# Minibinder variants against Regulator of ribonuclease activity B

The target is Regulator of ribonuclease activity B from Idiomarina loihiensis.

Target sequence: MSRDLNDLLTQSEETVQALIADGAETELLYEIEHHLASQDFTKLEKAAVELVKQGYHVDDADEFEDERGKRWFAFMAVTDAELDNDILNRQVREIAAIADECEVEYDGWGTLIEDEELDDEDLDDGEE

Starting binder sequence: EPEYVFNYLPVPRELLERIRRILERGGQEARDEVLEIILRNYKLFALRERRIVRIEIEEEGGRSFIHLRLRRR

In silico complex, binder last:
């Protein structure tokens, strides 16, 4: 059962604001990683197909057992996006809808903050 | 060193109390133990390859949230 959509949207908006506060540039593209999981591999595979159709890159699913010994499968659906609430809210709504339709879990998204920009610019602010 | 940001993870009060007790010990070992708890209670398997470098707890309106920054091990 998916998380509540309002919680997912709040998580997304708070993440965008935190990244901007940490100095992320709103005009750059960041690799957005959406986390999906299911105890049912077939349901997860259906979700992966739908996500690929919508333009996401889907990583290989992984397998693990939870504390009760139940087997889970999970992957990330990945896309590049600006840190903009209109863009990310649309992705969150789309993925949540796919997750509900396929009966899989969607746990929100995360992203990496890169220091690569400092190296490209030959700036010295972050490392010393 | 790139850091992974995953914010606003909702946490039930009981689980939050466990996490707070562990974090009181301080240090990376405490954060590693918290990550194990998070992995067991949420299906965020991709975080297994990382370790928590910063964790913040936010309480708002009777609800609690965790904000994570992680890096590769």

All structures and binding changes described here are computed predictions, with none measured in the lab.

## F to L at position 45

Per the model, binding after F to L at position 45 moves downward relative to the baseline, the best design so far and here the starting binder. Binder F45 rests against target D62, F64 and A74, whereas the leucine design cannot be placed reliably. The smaller side chain probably covers this patch less well than an aromatic ring. F45 stays.

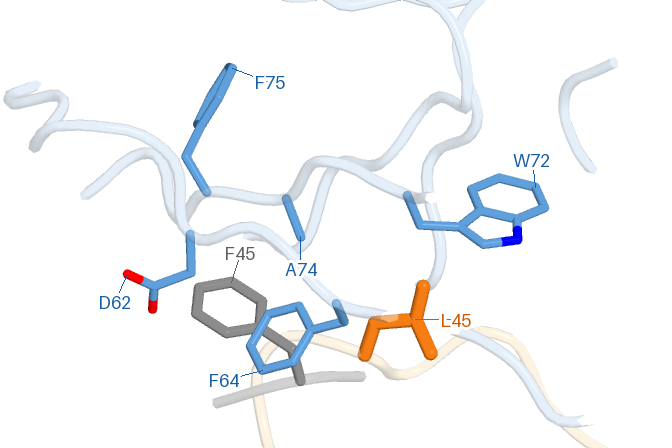
F to L at position 45, with the old side chain gray, the new one orange, and target residues including D62, F64 and A74 blue. Each close-up shows one of several predicted models, with close polar atoms joined by dashes; the text goes by what most predictions agree on, which may be fewer bonds.

## Y to F at position 4

With Y to F at position 4, the binder is predicted to hold the target less tightly. The ring still lies against target E33 and G110 to L112, but the hydrogen bonds to E33, H35 and the G110 backbone disappear. Only a hydroxyl is removed, so those bonds likely matter, and Y4 stays.

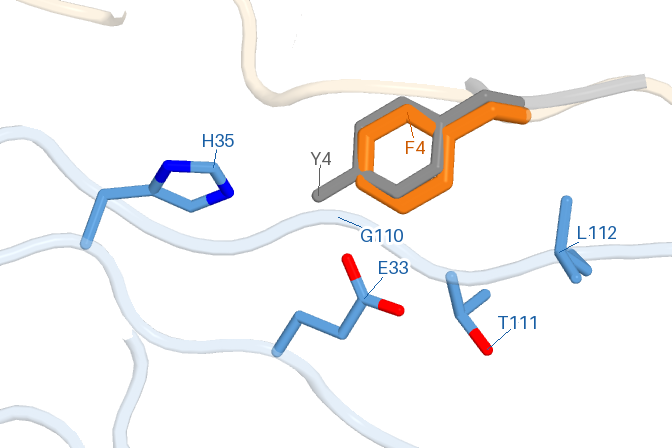
Y to F at position 4, with target E33, H35 and G110.

## N to S at position 7 and L to R at position 44

The modelled affinity conferred by N to S at position 7 and L to R at position 44 trails the baseline's by a wide margin. Binder N7 normally meets target Q11 and T15, while binder L44 lies against target H35 and D107. No dependable structure shows which mutation does the damage, and both are dropped.

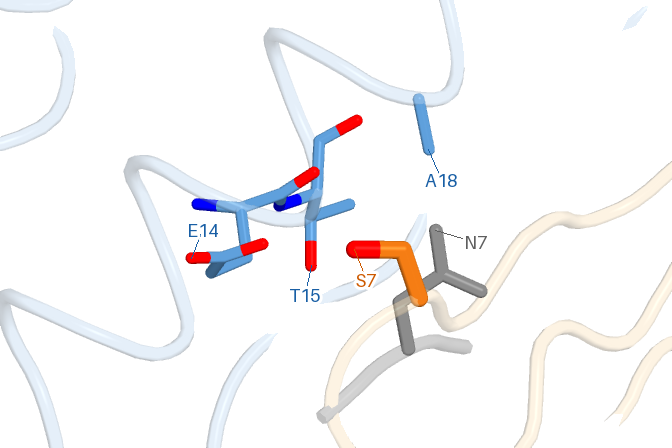
N to S at position 7, with target E14, T15 and A18.

## P to R at position 2 and K to N at position 43

Introduced together, P to R at position 2 and K to N at position 43 compromise predicted affinity. Binder R2 forms a salt bridge with target E114. Binder N43 keeps target W72 and hydrogen-bonds to E105, but no longer reaches A37 or F64. Lost packing or the loss of proline's rigidity may outweigh the new polar contacts. Neither mutation is kept.

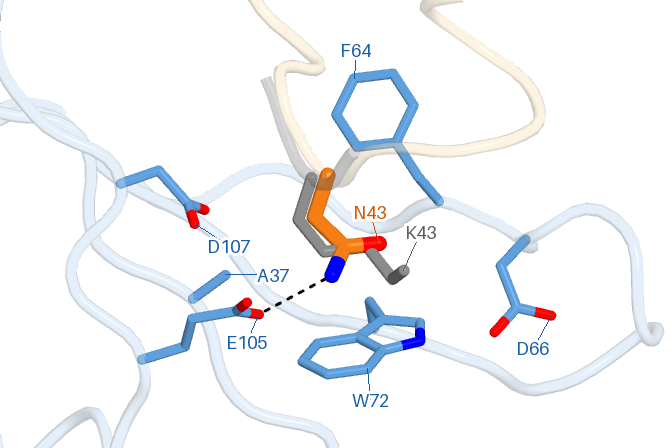
K to N at position 43, with target A37, F64, W72 and E105.

## R to F at position 69

The computed call for R to F at position 69 is that binding is down. R69, on the binder's third strand, forms a salt bridge with target D22. Phenylalanine only grazes that aspartate, and the binder shifts. The site seems to prefer a complementary charge, and R69 remains.

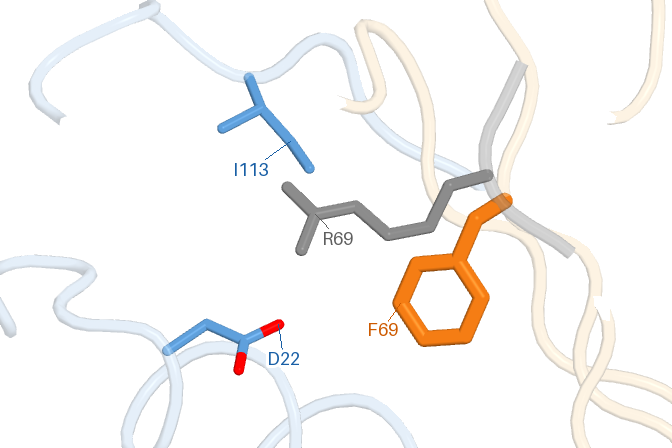
R to F at position 69, with target D22 and I113.

## Y to H at position 4

After Y to H at position 4, modelled binding falls below the baseline. Binder H4 leaves target E33 and H35 for D115, and takes over the backbone bond to target I113 from binder E3. This suggests that the first strand slips out of register without tyrosine to anchor it. Y4 is retained.

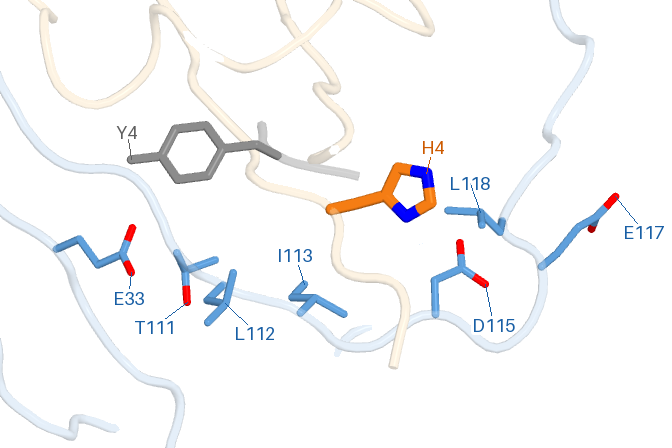
Y to H at position 4, with target E33, I113 and D115.

## P to E at position 10

With P to E at position 10, the binder is expected to bind less tightly. Binder P10 sits against target R3, but the glutamate ends up near target D7 instead of pairing with that arginine. Repulsion between the acids is a plausible cost, as is a looser loop. P10 stays.

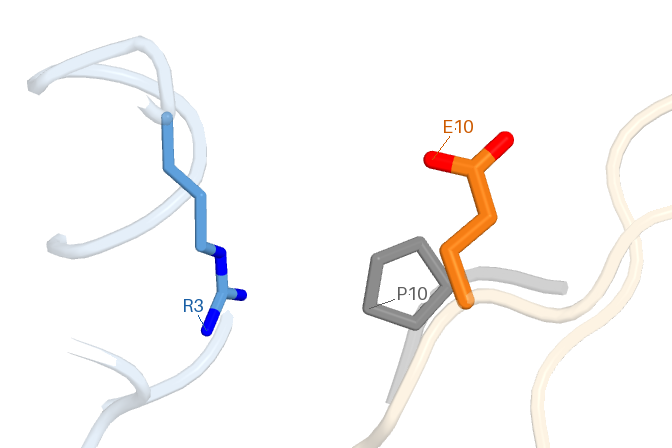
P to E at position 10, with target R3.

## E to M at position 3

The predicted affinity conferred by E to M at position 3 roughly equals the baseline's. Both residues pair with target I113 through the backbone, which may explain why the side chain matters little. Methionine adds a contact with target D119 to no evident benefit and is not adopted.

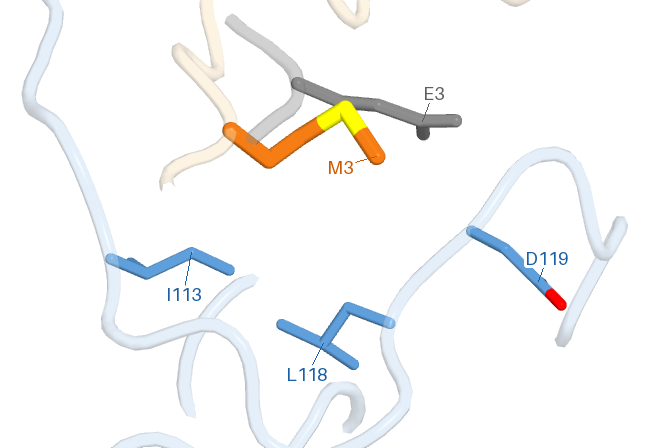
E to M at position 3, with target I113, L118 and D119.

## Y to F at position 8 and K to R at position 43

Placed in the binder, Y to F at position 8 and K to R at position 43 give a reduced computed affinity. Binder F8 keeps tyrosine's contacts with target Q11 and E14. Binder R43 gives up target F64 but touches E105 and forms a salt bridge with D107. These contacts do not clearly explain the decline, and the pair is set aside.

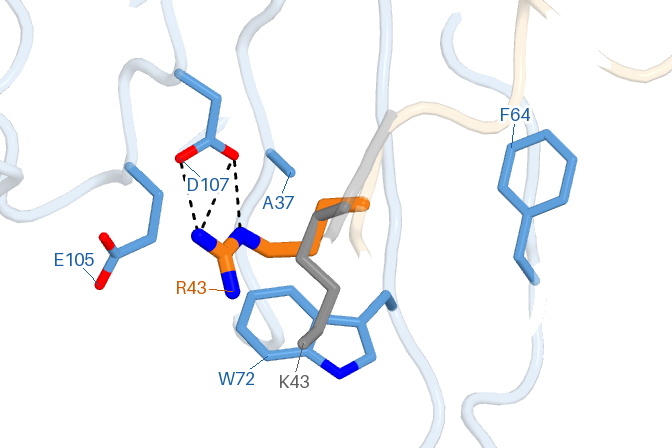
K to R at position 43, with target F64, W72, E105 and D107.

## F to Y at position 45

For F to Y at position 45, the prediction is that binding is flat. Tyrosine preserves the contacts with target D62, F64 and A74, reaches F75 and M76, and hydrogen-bonds to the M76 backbone. Taken with the leucine design, this suggests that the ring does the work and the hydroxyl is optional. The baseline keeps F45.

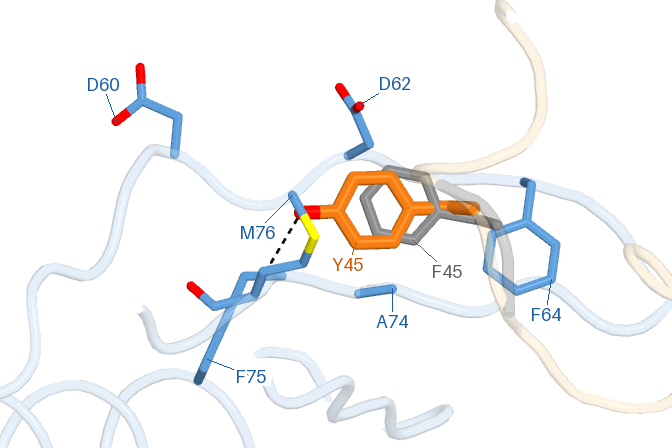
F to Y at position 45, with target D62, F64, A74 and M76.

## Y to N at position 4

Per the model, Y to N at position 4 moves binding downward. The complex is too uncertain to read contacts from, but asparagine is presumably too short to both lie along target G110 to L112 and reach E33 and H35. Polarity alone seems insufficient, and Y4 stays.

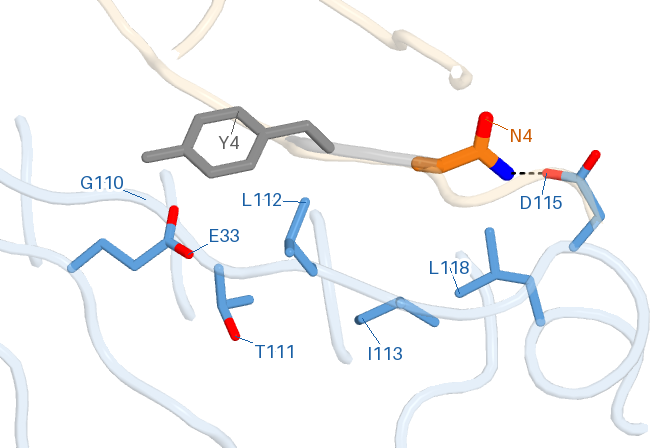
Y to N at position 4, with target E33, G110, T111 and L112.

## N to H at position 7

With N to H at position 7, the modelled binder appears to bind less tightly. The residue moves from target Q11 and T15 to H35 and G110. The binder shifts too, breaking the bonds from its Y4 to target E33 and from its E3 to target I113. Histidine's new hydrogen bond to H35 seems not to repay that disruption, so N7 remains.

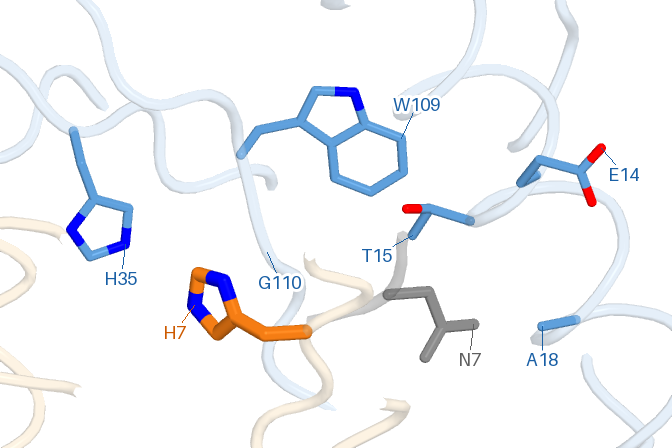
N to H at position 7, with target T15, H35 and G110.

## K to R at position 43

The computed affinity conferred by K to R at position 43 alone slightly exceeds the baseline's. Arginine touches target A37 and W72 but not F64, so the contacts offer no clear reason for the gain. The result does point to Y to F at position 8 as the likely liability in the earlier pair. R43 enters the baseline.

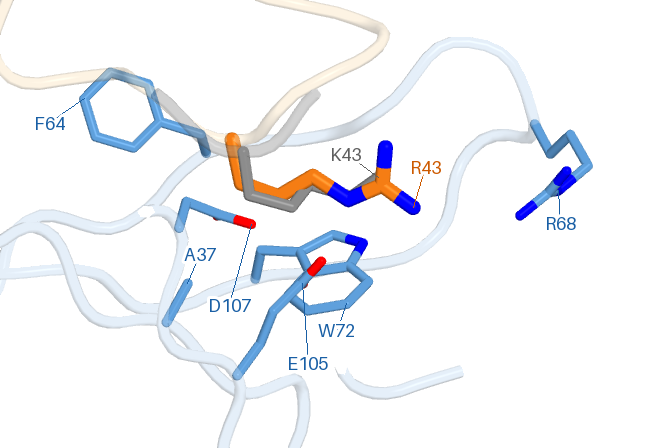
K to R at position 43, with target A37, F64 and W72.

## F to L at position 6 and R to H at position 48

Introduced together, F to L at position 6 and R to H at position 48 leave predicted affinity about conserved. Binder L6 only brushes target H35 and W109, where F6 packs, and binder H48 keeps target F64 but loses the salt bridge to D62. A new backbone bond between binder N7 and target W109 may compensate. Neither mutation is carried forward.

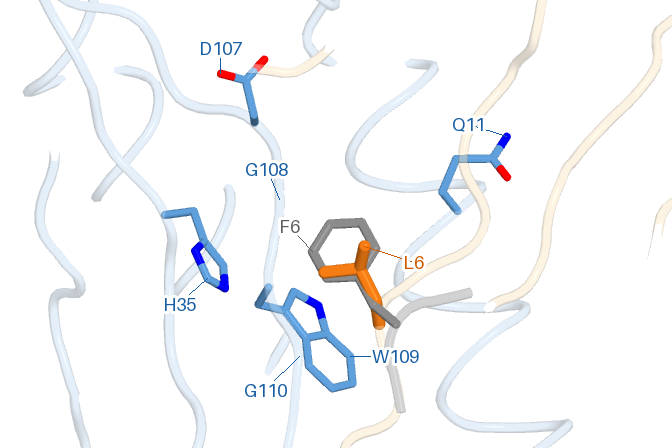
F to L at position 6, with target H35, G108 and W109.

## F to S at position 6 and N to H at position 41

The model's call for F to S at position 6 with N to H at position 41 is that binding is sharply down. Serine removes the ring covering target H35, G108 and W109, while binder N41 has only a glancing contact with target E67 to lose. Lost bulk is a plausible cause, but no reliable complex emerges and neither mutation is tested alone. Both are discarded.

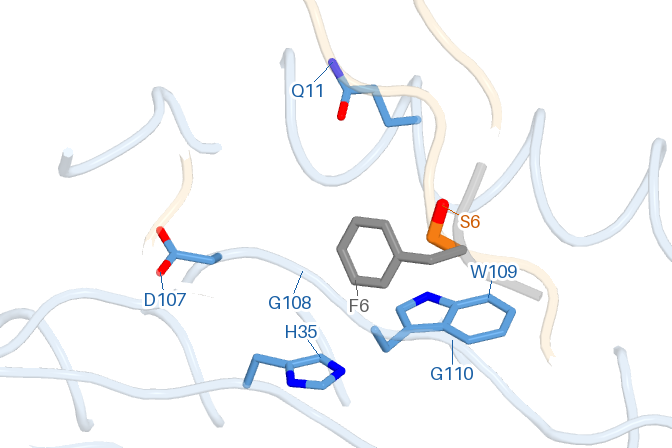
F to S at position 6, with target H35, G108 and W109.

## Y to P at position 8

After Y to P at position 8, predicted binding moves far above the baseline. Proline keeps target Q11 and lets go of E14, so its own footprint shrinks. Its neighbours, however, pack more widely: binder F6 adds target D107 and G110, and binder N7 trades its backbone hydrogen bond to target Q11 for packing against it.

Proline restricts the backbone, and may hold this loop in a shape that seats the preceding strand better. P8 joins R43 in the baseline.

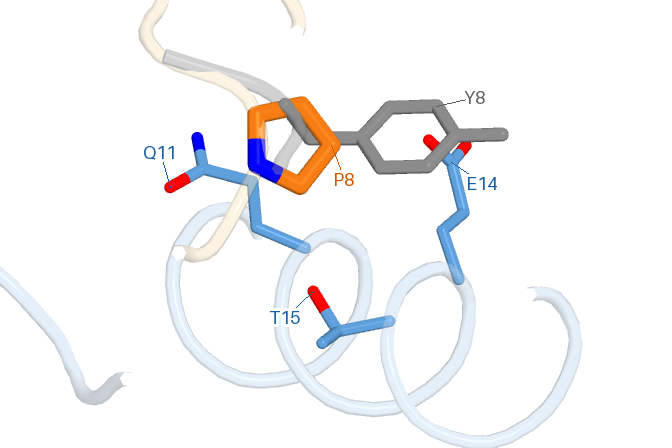
Y to P at position 8, with target Q11, E14 and T15.

## F to R at position 6

With F to R at position 6, the binder is predicted to bind about as tightly as before. Arginine exchanges packing on target H35 and D107 to G110 for a hydrogen bond to the D107 backbone, and lies near the like-charged target R3. Binder Y4 loses target E33 but bonds to the G110 backbone. The new bonds may offset the losses, though the contacts do not settle this. F6 stays.

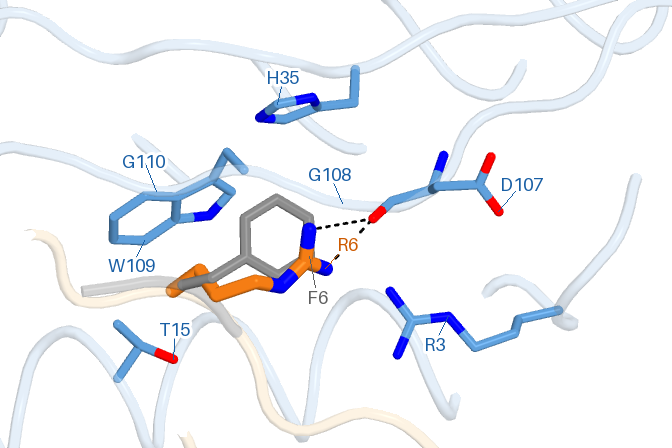
F to R at position 6, with target R3, H35 and D107.

## R to Y at position 48 and R to K at position 69

The expected affinity conferred by R to Y at position 48 and R to K at position 69 falls far short of the baseline's. These binder arginines form salt bridges with target D62 and D22, respectively. Tyrosine removes one charge, and lysine shortens the reach of the other. Without a trustworthy structure or separate tests, the loss cannot be assigned to either. Both arginines remain.

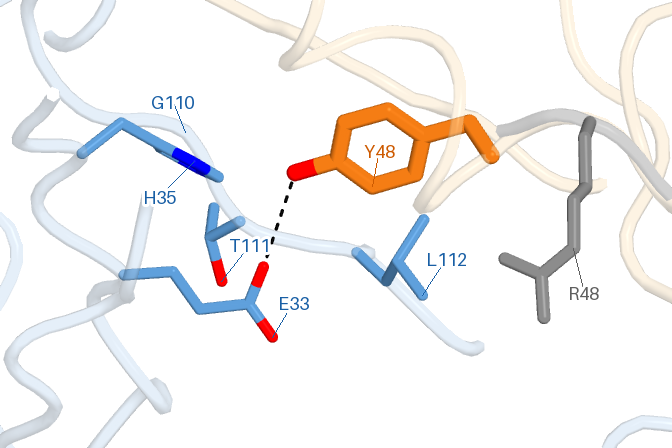
R to Y at position 48, with the old binder overlaid on the new pose and target E33, H35 and G110 to L112 drawn.

## E to S at position 1 and R to K at position 43

Introduced into the binder, E to S at position 1 and R to K at position 43 give a slightly improved predicted affinity. Binder S1 loses a backbone hydrogen bond to target D115, which binder E3 now touches. Binder K43 keeps target A37, F64 and W72 but lacks the salt bridges to E105 and D107 that arginine makes in this baseline.

Removing an acid near target E114 and D115 may help, although the two mutations are not separated here. Both are kept.

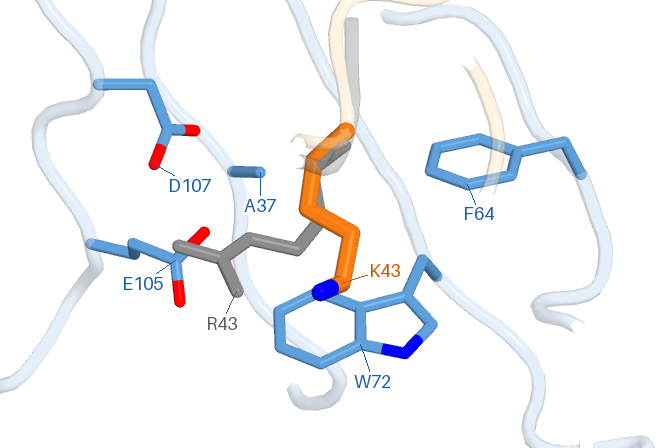
R to K at position 43, with target A37, F64, W72, E105 and D107.

## The best design and what the target wants

The last design is the best overall, with a confidently modelled interface and far better predicted binding than the start. It carries E to S at position 1 and Y to P at position 8, with position 43 back at lysine.

Final binder sequence: SPEYVFNPLPVPRELLERIRRILERGGQEARDEVLEIILRNYKLFALRERRIVRIEIEEEGGRSFIHLRLRRR

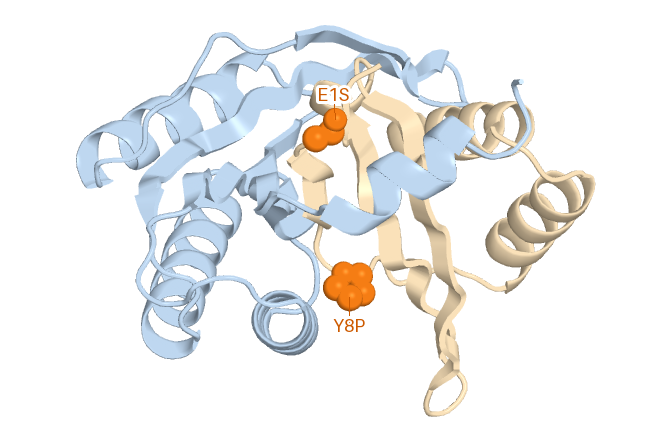
The final complex, with the target pale blue, the binder pale orange and side chains that differ from the start as orange spheres.

The predictions favor a binder whose first strand extends the target's sheet, with binder E3, V5 and N7 pairing through the backbone with target I113, T111 and W109. Position 4 needs tyrosine, which combines ring packing with hydrogen bonds to target E33 and H35. Position 7 does best as asparagine, and proline at position 8 gives the one large gain. Proline also beats glutamate at position 10. Position 3 accepts methionine, and position 6 tolerates several large side chains, with serine suspect.

At the binder's second contact loop, the predictions favor an aromatic residue at position 45, against target D62 and F64, and a long lysine or arginine at position 43, against target A37 and W72. Binder L44, beside target H35, is prudent to keep, though it is changed only in a pair. Elsewhere, arginine at position 69 suits target D22.

The predictions argue against placing an acid near target D7, replacing binder R48 and R69 together, or making mutations that displace the first strand. They also give little reward for extra contacts alone: methionine at position 3 and tyrosine at position 45 both touch more of the target without improving modelled binding.